Client: The target is a bacterial M19 peptidase, possibly a single domain of it. Where is the site?

Consultant: It is mostly loops, around Ala38 to Arg44 and Val71 to Thr79, with helical residues such as Glu83 and Met84 alongside. Every structure and binding change here comes from a model's prediction, not from measurement.

Client: The target sequence is: MDRLGMILDVTHLSDECFWQALDIHQGTVWASHSNCRALVPDPRQFDDDQIKGLIARGGVMGAALDAWMMVPGWTRGKTTPQEMGLKLEVICDHIDHVCQLAGNALHSGIGTDLDGGYGIEQTPEDLDTIADLARIPAMLGKRGYKEEDIANIMHGNYLRLLREAWAE

The starting antibody Fv is: VH: EVQLVESGGGLVQPGGSLRLSCAASGYTIGDESTHWVRQAPGKGLEWVARVLDEVDYKSYNQKFKGRFTLSVDNSKNTAYLQMNSLRAEDTAVYYCARGQLDWWGQGTLVTVSS VL: DIQMTQSPSSLSASVGDRVTITCRSSQSLQRLNYVNLVHWYQQKPGKAPKLLIYTAKLLDSGVPSRFSGSGSGTDFTLTISSLQPEDFATYFCSQLLKDPWTFGQGTKVEIK

Predicted starting complex, target first:
């Protein structure tokens, strides 16, 4: 697997399979869309040990934009973004958590699951189109992230992983 | 619409076993947690266990000490609670519930009596 | 385990009364500085619990506006502003933060 330049996506793995995959796969590892169990206590999210394990492998965790993964207590099919008051900026809480565990901004990114079979009623109330993601850099800046860190979170961390996966 | 239907309750002798079923409709059971919650006659609510099949997650109330096990059959959209070594104190109505305990079945009565 | 303590255990009230039930958790149920993982349920004899309030303050679909929830952190309140005949039931709070999920012991609201 490593020899072929494959990227292992650990999203959706059980806790046991996550650790087995990290032990077996020596190449590039990422999570395309997972959030923090410390903030959303659901087994679909990664706990702090799993996040640290991904960080130790040089991996990247893509913060998910599915409402039920961003905020706890969300009932799919009932809860609306307006009722919960869910804003796009909540994604920065998940990014912050990963970055605090890492001590740097090299292991967090923006997730890719905007079309997971649900409409705008299952995303933050202020996220109507993909163009709204352009507001995230300013939100991170207000939290004290430097320009280099923001660029890494928005795309540089993914590019690093792709270069690593394709290196001979 | 979302619907949960429990079955498999009944009268059983102490030490016996039963398998409860929770048939879901209106959603895919493996995509949400399924919980079992019980209520002894005249008593409050007690959380038993939950499963999220998407990530093979199972969590049990330690009070039941390995006597109960969860499984999911995605082809039947059904969750199961296997109850072994039943005791008189396990007599209760057993409910299954979805996700954030937002949808409940009507319950199935388990009576453990000699 | 997170303990959930309800008060009172029972109360007697008349139609039209304002009813207040409290629930206290042994640790904070708050996440993200604004979401509290506590739900309120109504249960009538022989029936499954029915969700009334989720995340401390949001009414479930179809729940009358005379029901309201408030509180944060460890202290939570269910209020019925003007009690109706159909509201005589047992009410439970629950925490949904940490396994095992736990319930308050219940508050029985009886006709006076």
């Amino acid at each position: 697997m490593d020899r072929l330049g494959m990227i292992l996506d650990v999203t959706h793995l059980s806790d046991e399979c996550f650790w087995q995959a990290l032990d077996i796969h020596q190449g590039t590892v990422w999570a395309s869309h997972s959030n923090c169990r410390a903030l959303v206590p659901d087994p679909r999210q990664f706990d702090d040990d799993q996040i640290k394990g991904l960080i130790a492998r040089g991996g990247v965790m893509g913060a998910a934009l599915d409402a039920w993964m961003m905020v706890p207590g969300w009932t799919r099919g009932k809860t609306t973004p307006q009722e919960m008051g869910l804003k796009l900026e909540v994604i920065c809480d998940h990014i912050d958590h990963v970055c605090q565990l890492a001590g740097n901004a090299l292991h967090s990114g923006i997730g890719t699951d905007l079309d997971g079979g649900y409409g705008i009623e299952q995303t933050p109330e202020d996220l109507d189109t993909i163009a709204d993601l352009a507001r995230i850099p300013a939100m991170l800046g207000k939290r004290g992230y430097k320009e280099e860190d923001i660029a890494n979170i928005m795309h540089g961390n993914y590019l690093r992983l792709l270069r690593e996966a394709w290196a001979e | 619409e979302v619907q949960l239907v429990e079955s498999g309750g009944g009268l059983v002798q102490p030490g016996g076993s039963l398998r409860l079923s929770c048939a879901a409709s209106g959603y895919t059971i493996g995509d949400e947690s399924t919980h079992w919650v019980r209520q002894a006659p005249g008593k409050g609510l007690e959380w038993v266990a939950r499963v999220l099949d998407e990530v093979d997650y199972k969590s049990y109330n330690q009070k039941f000490k390995g006597r109960f096990t969860l499984s999911v059959d995605n082809s039947k959209n059904t969750a199961y609670l296997q109850m072994n070594s039943l005791r008189a104190e396990d007599t209760a109505v057993y409910y299954c519930a979805r996700g954030q305990l937002d949808w409940w079945g009507q319950g199935t009565l388990v009576t453990v009596s000699s | 385990d997170i303990q959930m303590t309800q008060s009172p255990s029972s109360l007697s009230a008349s139609v039209g009364d304002r009813v207040t039930i409290t629930c206290r958790s042994s640790q904070s149920l708050q996440r993200l500085n604004y979401v509290n993982l506590v739900h309120w349920y109504q249960q009538k004899p022989g029936k499954a619990p029915k969700l009334l309030i989720y995340t401390a303050k949001l009414l479930d679909s179809g729940v009358p506006s005379r029901f309201s929830g408030s509180g944060s952190g460890t202290d939570f309140t269910l209020t019925i502003s003007s009690l109706q005949p159909e509201d005589f039931a047992t009410y439970f709070c629950s925490q949904l933060l940490k396994d095992p999920w736990t319930f308050g012991q219940g508050t029985k609201v009886e006709i006076k």

Consultant: Numbering is sequential along each chain. H: and L: mark the heavy and light chains, and unprefixed residues belong to the target.

Client: H:Leu52 in CDR-H2 rests on Pro43, and L:Leu97 in CDR-L3 grazes Pro41. With H:L52F and L:L97I, would you predict a stronger or weaker binder?

Consultant: Stronger, so this becomes the parent sequence. Both new residues keep those partners. An aromatic ring may suit proline's ring, but neither mutation is tested alone.

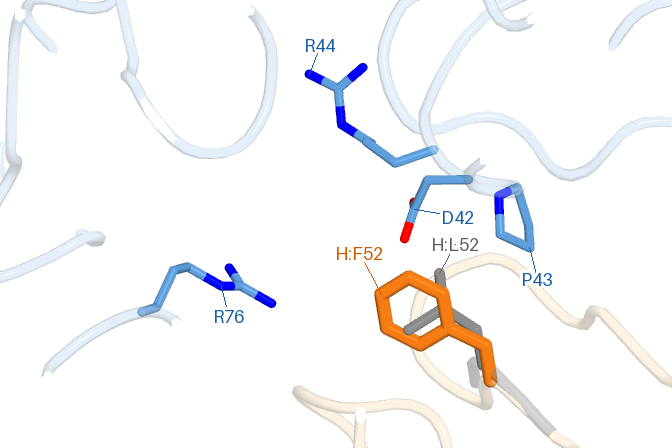
H:L52F near Pro43 and Arg44, with the old side chain gray, the new one orange and target residues blue. These views use one predicted model apiece and draw its polar contacts as dashes; the text counts only contacts that most of the models share.

Client: H:Asp102 in CDR-H3 forms a salt bridge with Lys78. In CDR-L1, L:Arg31 lies against Pro72, and L:Tyr34 skims Val71, Met84, Gly85, Leu86 and Val90. Is the H:D102E, L:R31Y, L:Y34W variant predicted to bind worse than the parent sequence?

Consultant: Yes, far worse. The model cannot place it reliably, so no contacts explain the loss.

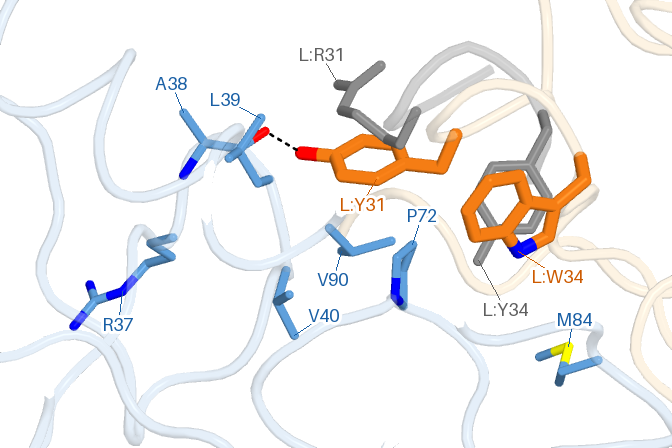
L:R31Y and L:Y34W near Ala38, Pro72 and Met84.

Client: H:Arg50 contacts Pro43, H:Glu54 brushes His12 and Arg76, and framework residue L:Tyr54 hydrogen-bonds to Glu83. Is the H:R50Y, H:E54V, L:Y54R variant a tighter or looser binder in the model?

Consultant: Much looser. L:Arg54 pairs with Glu83 and hydrogen-bonds to Thr79, but H:Tyr50 hardly reaches Pro43, and H:Val55 leaves it. The Lys78 salt bridge also goes. These losses may outweigh the new charge pair.

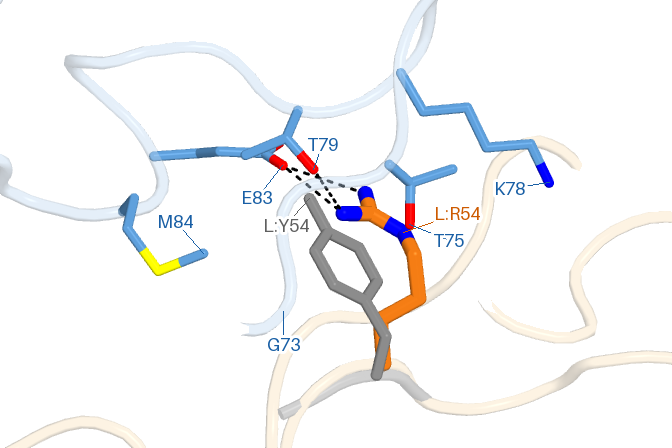
L:Y54R near Lys78, Thr79 and Glu83.

Client: L:Y54F alone removes the hydroxyl from the tyrosine bonded to Glu83. Would you expect stronger or weaker binding?

Consultant: Much weaker. The ring settles against Lys78 and Thr79, the pose shifts, and H:Asp102 loses its salt bridge. The rearrangement may matter more than the missing hydrogen bond.

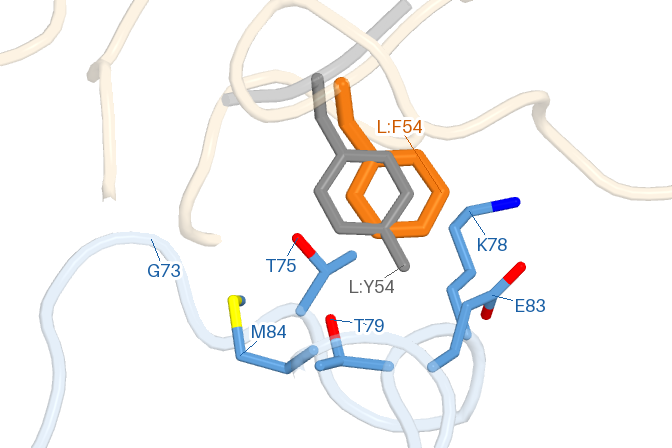
L:Y54F near Lys78, Thr79 and Glu83.

Client: L:Tyr34 only skims the patch around Val71 and Leu86. Is L:Y34N predicted to bind worse?

Consultant: Yes, far worse. Asparagine finds no lasting partner, while L:Leu32 loses Val71 and H:Gln100 loses Gly73. The tyrosine seems to support the surrounding interface despite its light contact.

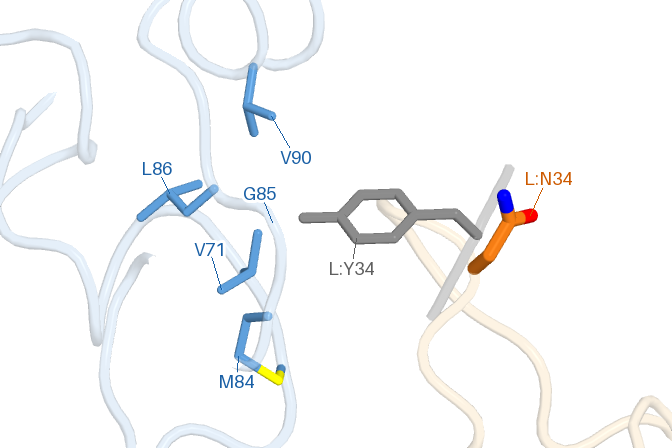
L:Y34N near Val71, Met84 and Leu86.

Client: H:Tyr57 sits on Pro43, L:Tyr34 borders that same patch, and L:Ile97 grazes Pro41. Is the H:Y57F, L:Y34I, L:I97L variant modelled as tighter or looser?

Consultant: Looser. L:Ile34 nestles against Val71 and Leu86, and the other two keep their partners, but H:Arg50 loses Pro43 and the Lys78 salt bridge breaks. Added hydrophobic contact apparently does not compensate.

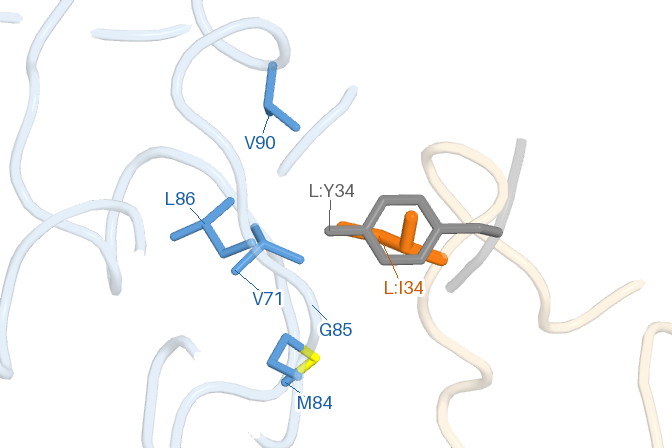
L:Y34I near Val71, Leu86 and Val90.

Client: L:Y54S shrinks the residue that hydrogen-bonds to Glu83. Would you call the predicted binding stronger or weaker?

Consultant: Stronger, and the mutation is carried forward. Serine makes no consistent contact, so that hydrogen bond is dispensable. H:Arg98 now bonds to the Arg76 backbone, H:Val55 reaches His12 and H:Asp102 meets Thr75, though its salt bridge goes. Less bulk may let the heavy chain settle differently.

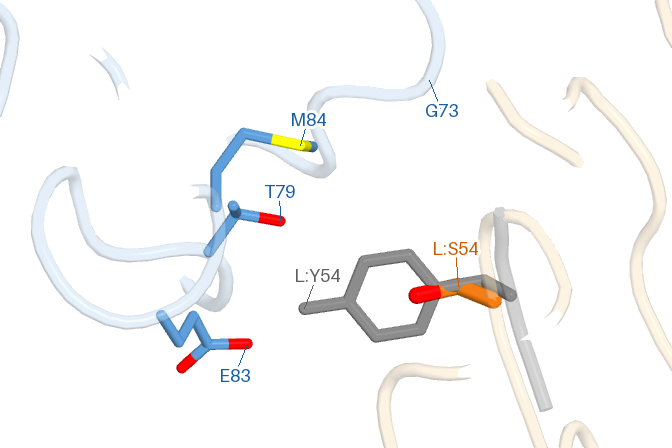
L:Y54S near Thr79, Glu83 and Met84.

Client: L:Arg31 bonds to the Ala38 backbone and touches Pro72, L:Tyr34 skims its patch, and L:Ser54 has no stable partner. Is the L:R31L, L:Y34F, L:S54F variant predicted to be worse than the new parent sequence?

Consultant: Yes, it is worse. L:Leu31 lies on Pro41 and Pro72, L:Phe34 on Val71 and Val90, and L:Phe54 on Lys78 and Thr79. H:Asp102 loses a backbone hydrogen bond with Lys78, perhaps crowded by L:Phe54.

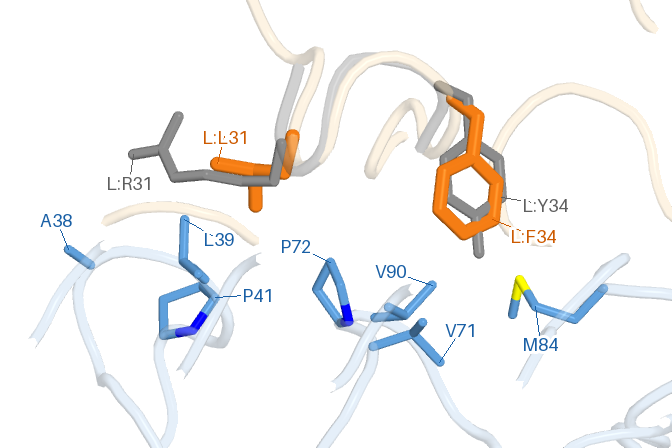
L:R31L and L:Y34F near Pro41, Val71, Pro72 and Val90.

Client: Take just L:Y34F and L:S54F, replacing the lightly touching tyrosine and the unengaged serine. Is computed binding tighter or looser than for the parent sequence?

Consultant: Looser. L:Phe34 contacts Val71 and Met84, and L:Phe54 again sits on Lys78 and Thr79, while H:Asp102 and H:Trp103 lose contacts with Lys78. This pair loses ground even without L:R31L.

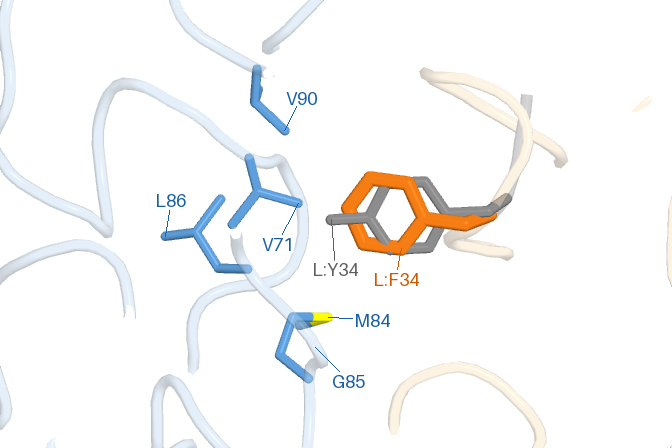
L:Y34F near Val71, Met84 and Val90.

Client: L:Arg31 meets Ala38 and Pro72, L:Ser54 is unengaged, and L:Leu58 in CDR-L2 covers Glu83 and Met84. With L:R31L, L:S54F and L:L58N, would you predict a stronger or weaker binder?

Consultant: Stronger, and all three join the parent sequence. L:Leu31 spans Pro41 and Pro72. L:Asn58 hardly touches Glu83 and Met84, which L:Phe54 now covers along with Thr79. Salt bridges form from H:Asp102 to Lys78 and from H:Glu54 to Arg76. Removing L:Leu58 may make room for the ring away from Lys78, although no mutation is isolated.

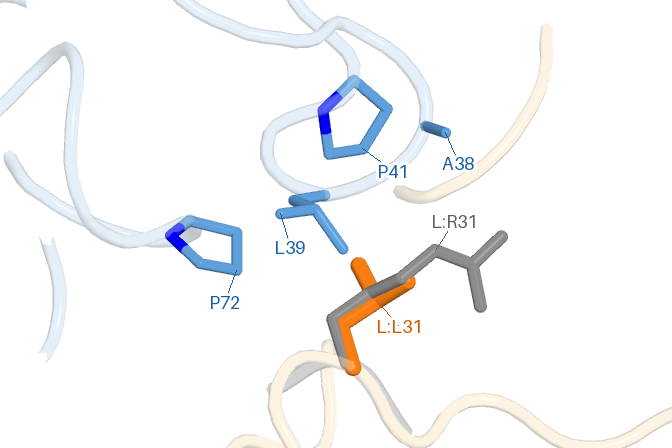
L:R31L near Ala38, Pro41 and Pro72.

Client: L:Phe54 now rests on Thr79, Glu83 and Met84. Is L:F54M predicted to bind worse?

Consultant: Yes, it is worse. Methionine turns toward Thr75 and Lys78, and both heavy-chain salt bridges disappear. In this setting, a flat ring seems to fit better than a flexible chain.

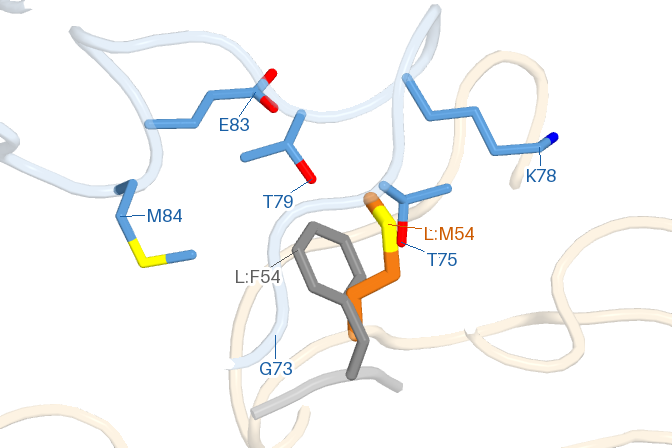
L:F54M near Thr75, Lys78 and Glu83.

Client: L:Leu32 contacts Leu39, Val71, Pro72 and Asp93, L:Tyr34 skims its patch, and L:Asn58 brushes Glu83 and Met84. Is the L:L32N, L:Y34T, L:N58D variant tighter or looser in the model?

Consultant: Much looser. L:Asn32 keeps only Leu39, L:Thr34 has no lasting contact, and L:Asp58 sits beside Glu83. Lost hydrophobic packing and repulsion between the acids could both contribute.

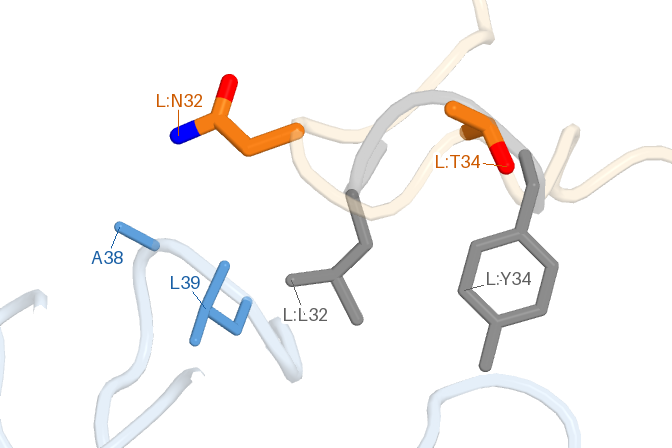
L:L32N and L:Y34T near Ala38 and Leu39, with the old binder laid onto the new pose.

Client: H:Val55 lies against Pro43 and Arg44, and L:Tyr34 edges the Val71 patch. Would you expect H:V55Y with L:Y34S to bind more strongly or weakly?

Consultant: Far more weakly. No trustworthy pose emerges. Shrinking L:Tyr34 is suspect, given L:Y34N, but the added bulk at H:55 could also hurt.

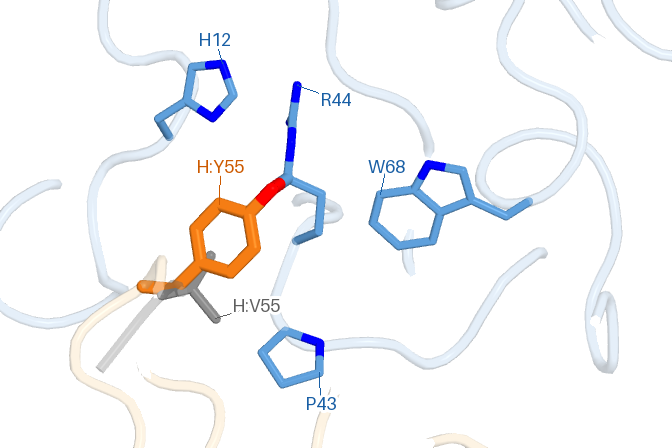
H:V55Y near His12, Pro43 and Arg44.

Client: H:Tyr57 touches Pro43, and L:Leu32 sits among Leu39, Val71, Pro72 and Asp93. Is the H:Y57F, L:L32Q variant predicted to bind worse?

Consultant: Yes, it is worse. H:Phe57 stays on Pro43, while L:Gln32 trades the leucine's packing for a hydrogen bond to His97. That looks like a poor exchange on a largely nonpolar surface, though H:Y57F may share the blame.

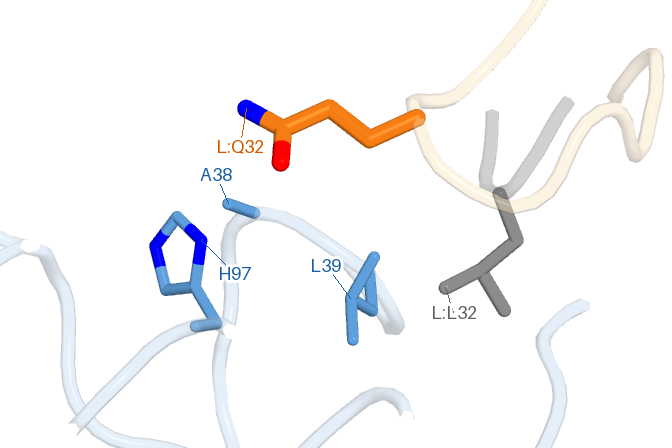
L:L32Q near Leu39 and His97, with the old binder laid onto the new pose.

Client: H:Glu54 pairs with Arg76, and L:Leu37 rests on Pro41 and Pro72. Is the H:E54Q, L:L37I variant modelled as tighter or looser?

Consultant: Much looser, with no dependable pose. Glutamine lacks the charge for a salt bridge, and isoleucine branches closer to the backbone, but their effects cannot be separated.

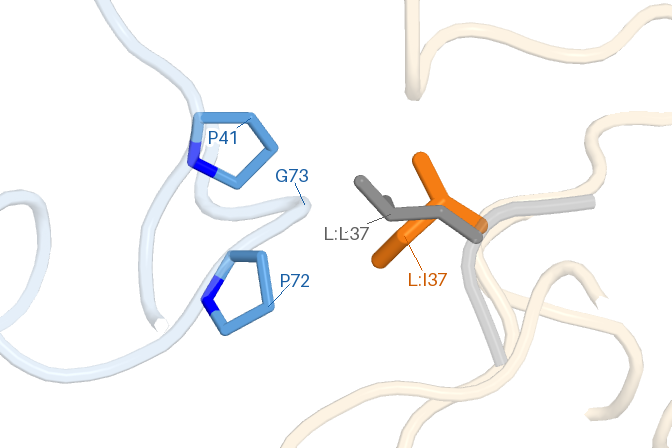
L:L37I near Pro41, Pro72 and Gly73.

Client: H:Asp31 in CDR-H1 makes a backbone hydrogen bond with Arg76, and L:Phe54 covers Thr79, Glu83 and Met84. With H:D31E and L:F54L, would you predict a stronger or weaker binder?

Consultant: Weaker. H:Glu31 only grazes Arg76, L:Leu54 moves to Thr75, and both heavy-chain salt bridges vanish. The resemblance to L:F54M suggests that losing the ring contributes.

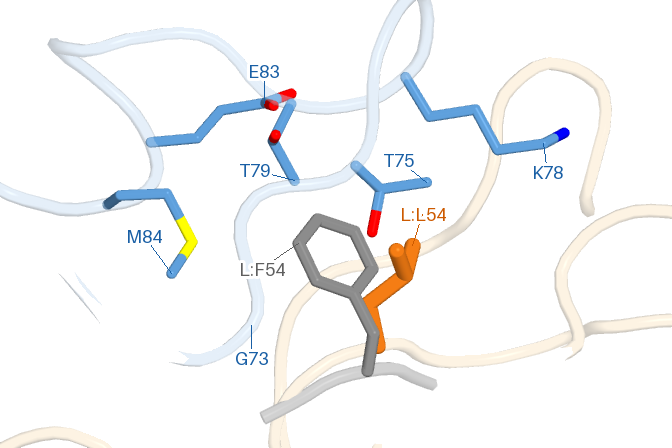
L:F54L near Thr75, Thr79 and Glu83.

Client: Which design is best overall?

Consultant: The one from step ten, carrying H:L52F, L:R31L, L:Y54F, L:L58N and L:L97I. It is predicted to bind far better than the start, with moderate confidence in its interface.

Its sequence is: VH: EVQLVESGGGLVQPGGSLRLSCAASGYTIGDESTHWVRQAPGKGLEWVARVFDEVDYKSYNQKFKGRFTLSVDNSKNTAYLQMNSLRAEDTAVYYCARGQLDWWGQGTLVTVSS VL: DIQMTQSPSSLSASVGDRVTITCRSSQSLQLLNYVNLVHWYQQKPGKAPKLLIFTAKNLDSGVPSRFSGSGSGTDFTLTISSLQPEDFATYFCSQLIKDPWTFGQGTKVEIK

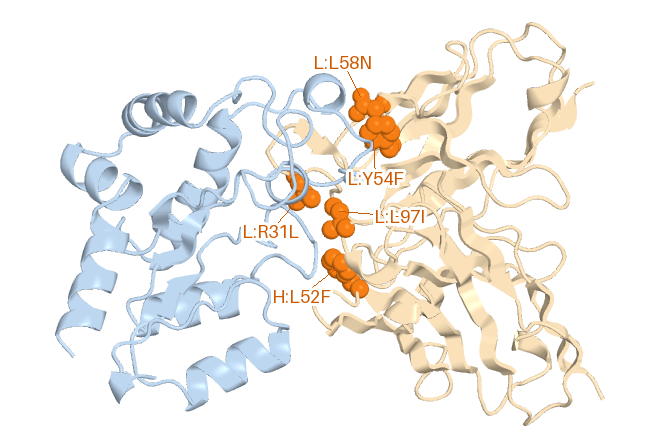
The whole final complex, with the target pale blue, the binder pale orange and side chains that differ from the start as orange spheres.

Client: What does this target want from a binder?

Consultant: The predictions favor nonpolar and aromatic packing on its prolines. H:Phe52, H:Val55 and H:Tyr57 join H:Arg50 around Pro43, while leucines at L:31, L:32 and L:37 cover the Pro41 and Pro72 region. Acids at H:54 and H:102 suit Arg76 and Lys78, although one improving step loses the Lys78 salt bridge.

Position L:54 depends on its neighbors. Serine works beside L:Leu58, whereas phenylalanine succeeds only in the company of L:Leu31 and L:Asn58, where it lies toward Glu83 and Met84.

The predictions argue against polar replacements for L:Leu32, and against methionine or leucine in place of that phenylalanine. They also favor keeping L:Tyr34: its contact is light, yet every variant replacing it fares worse, though only the asparagine is tested alone.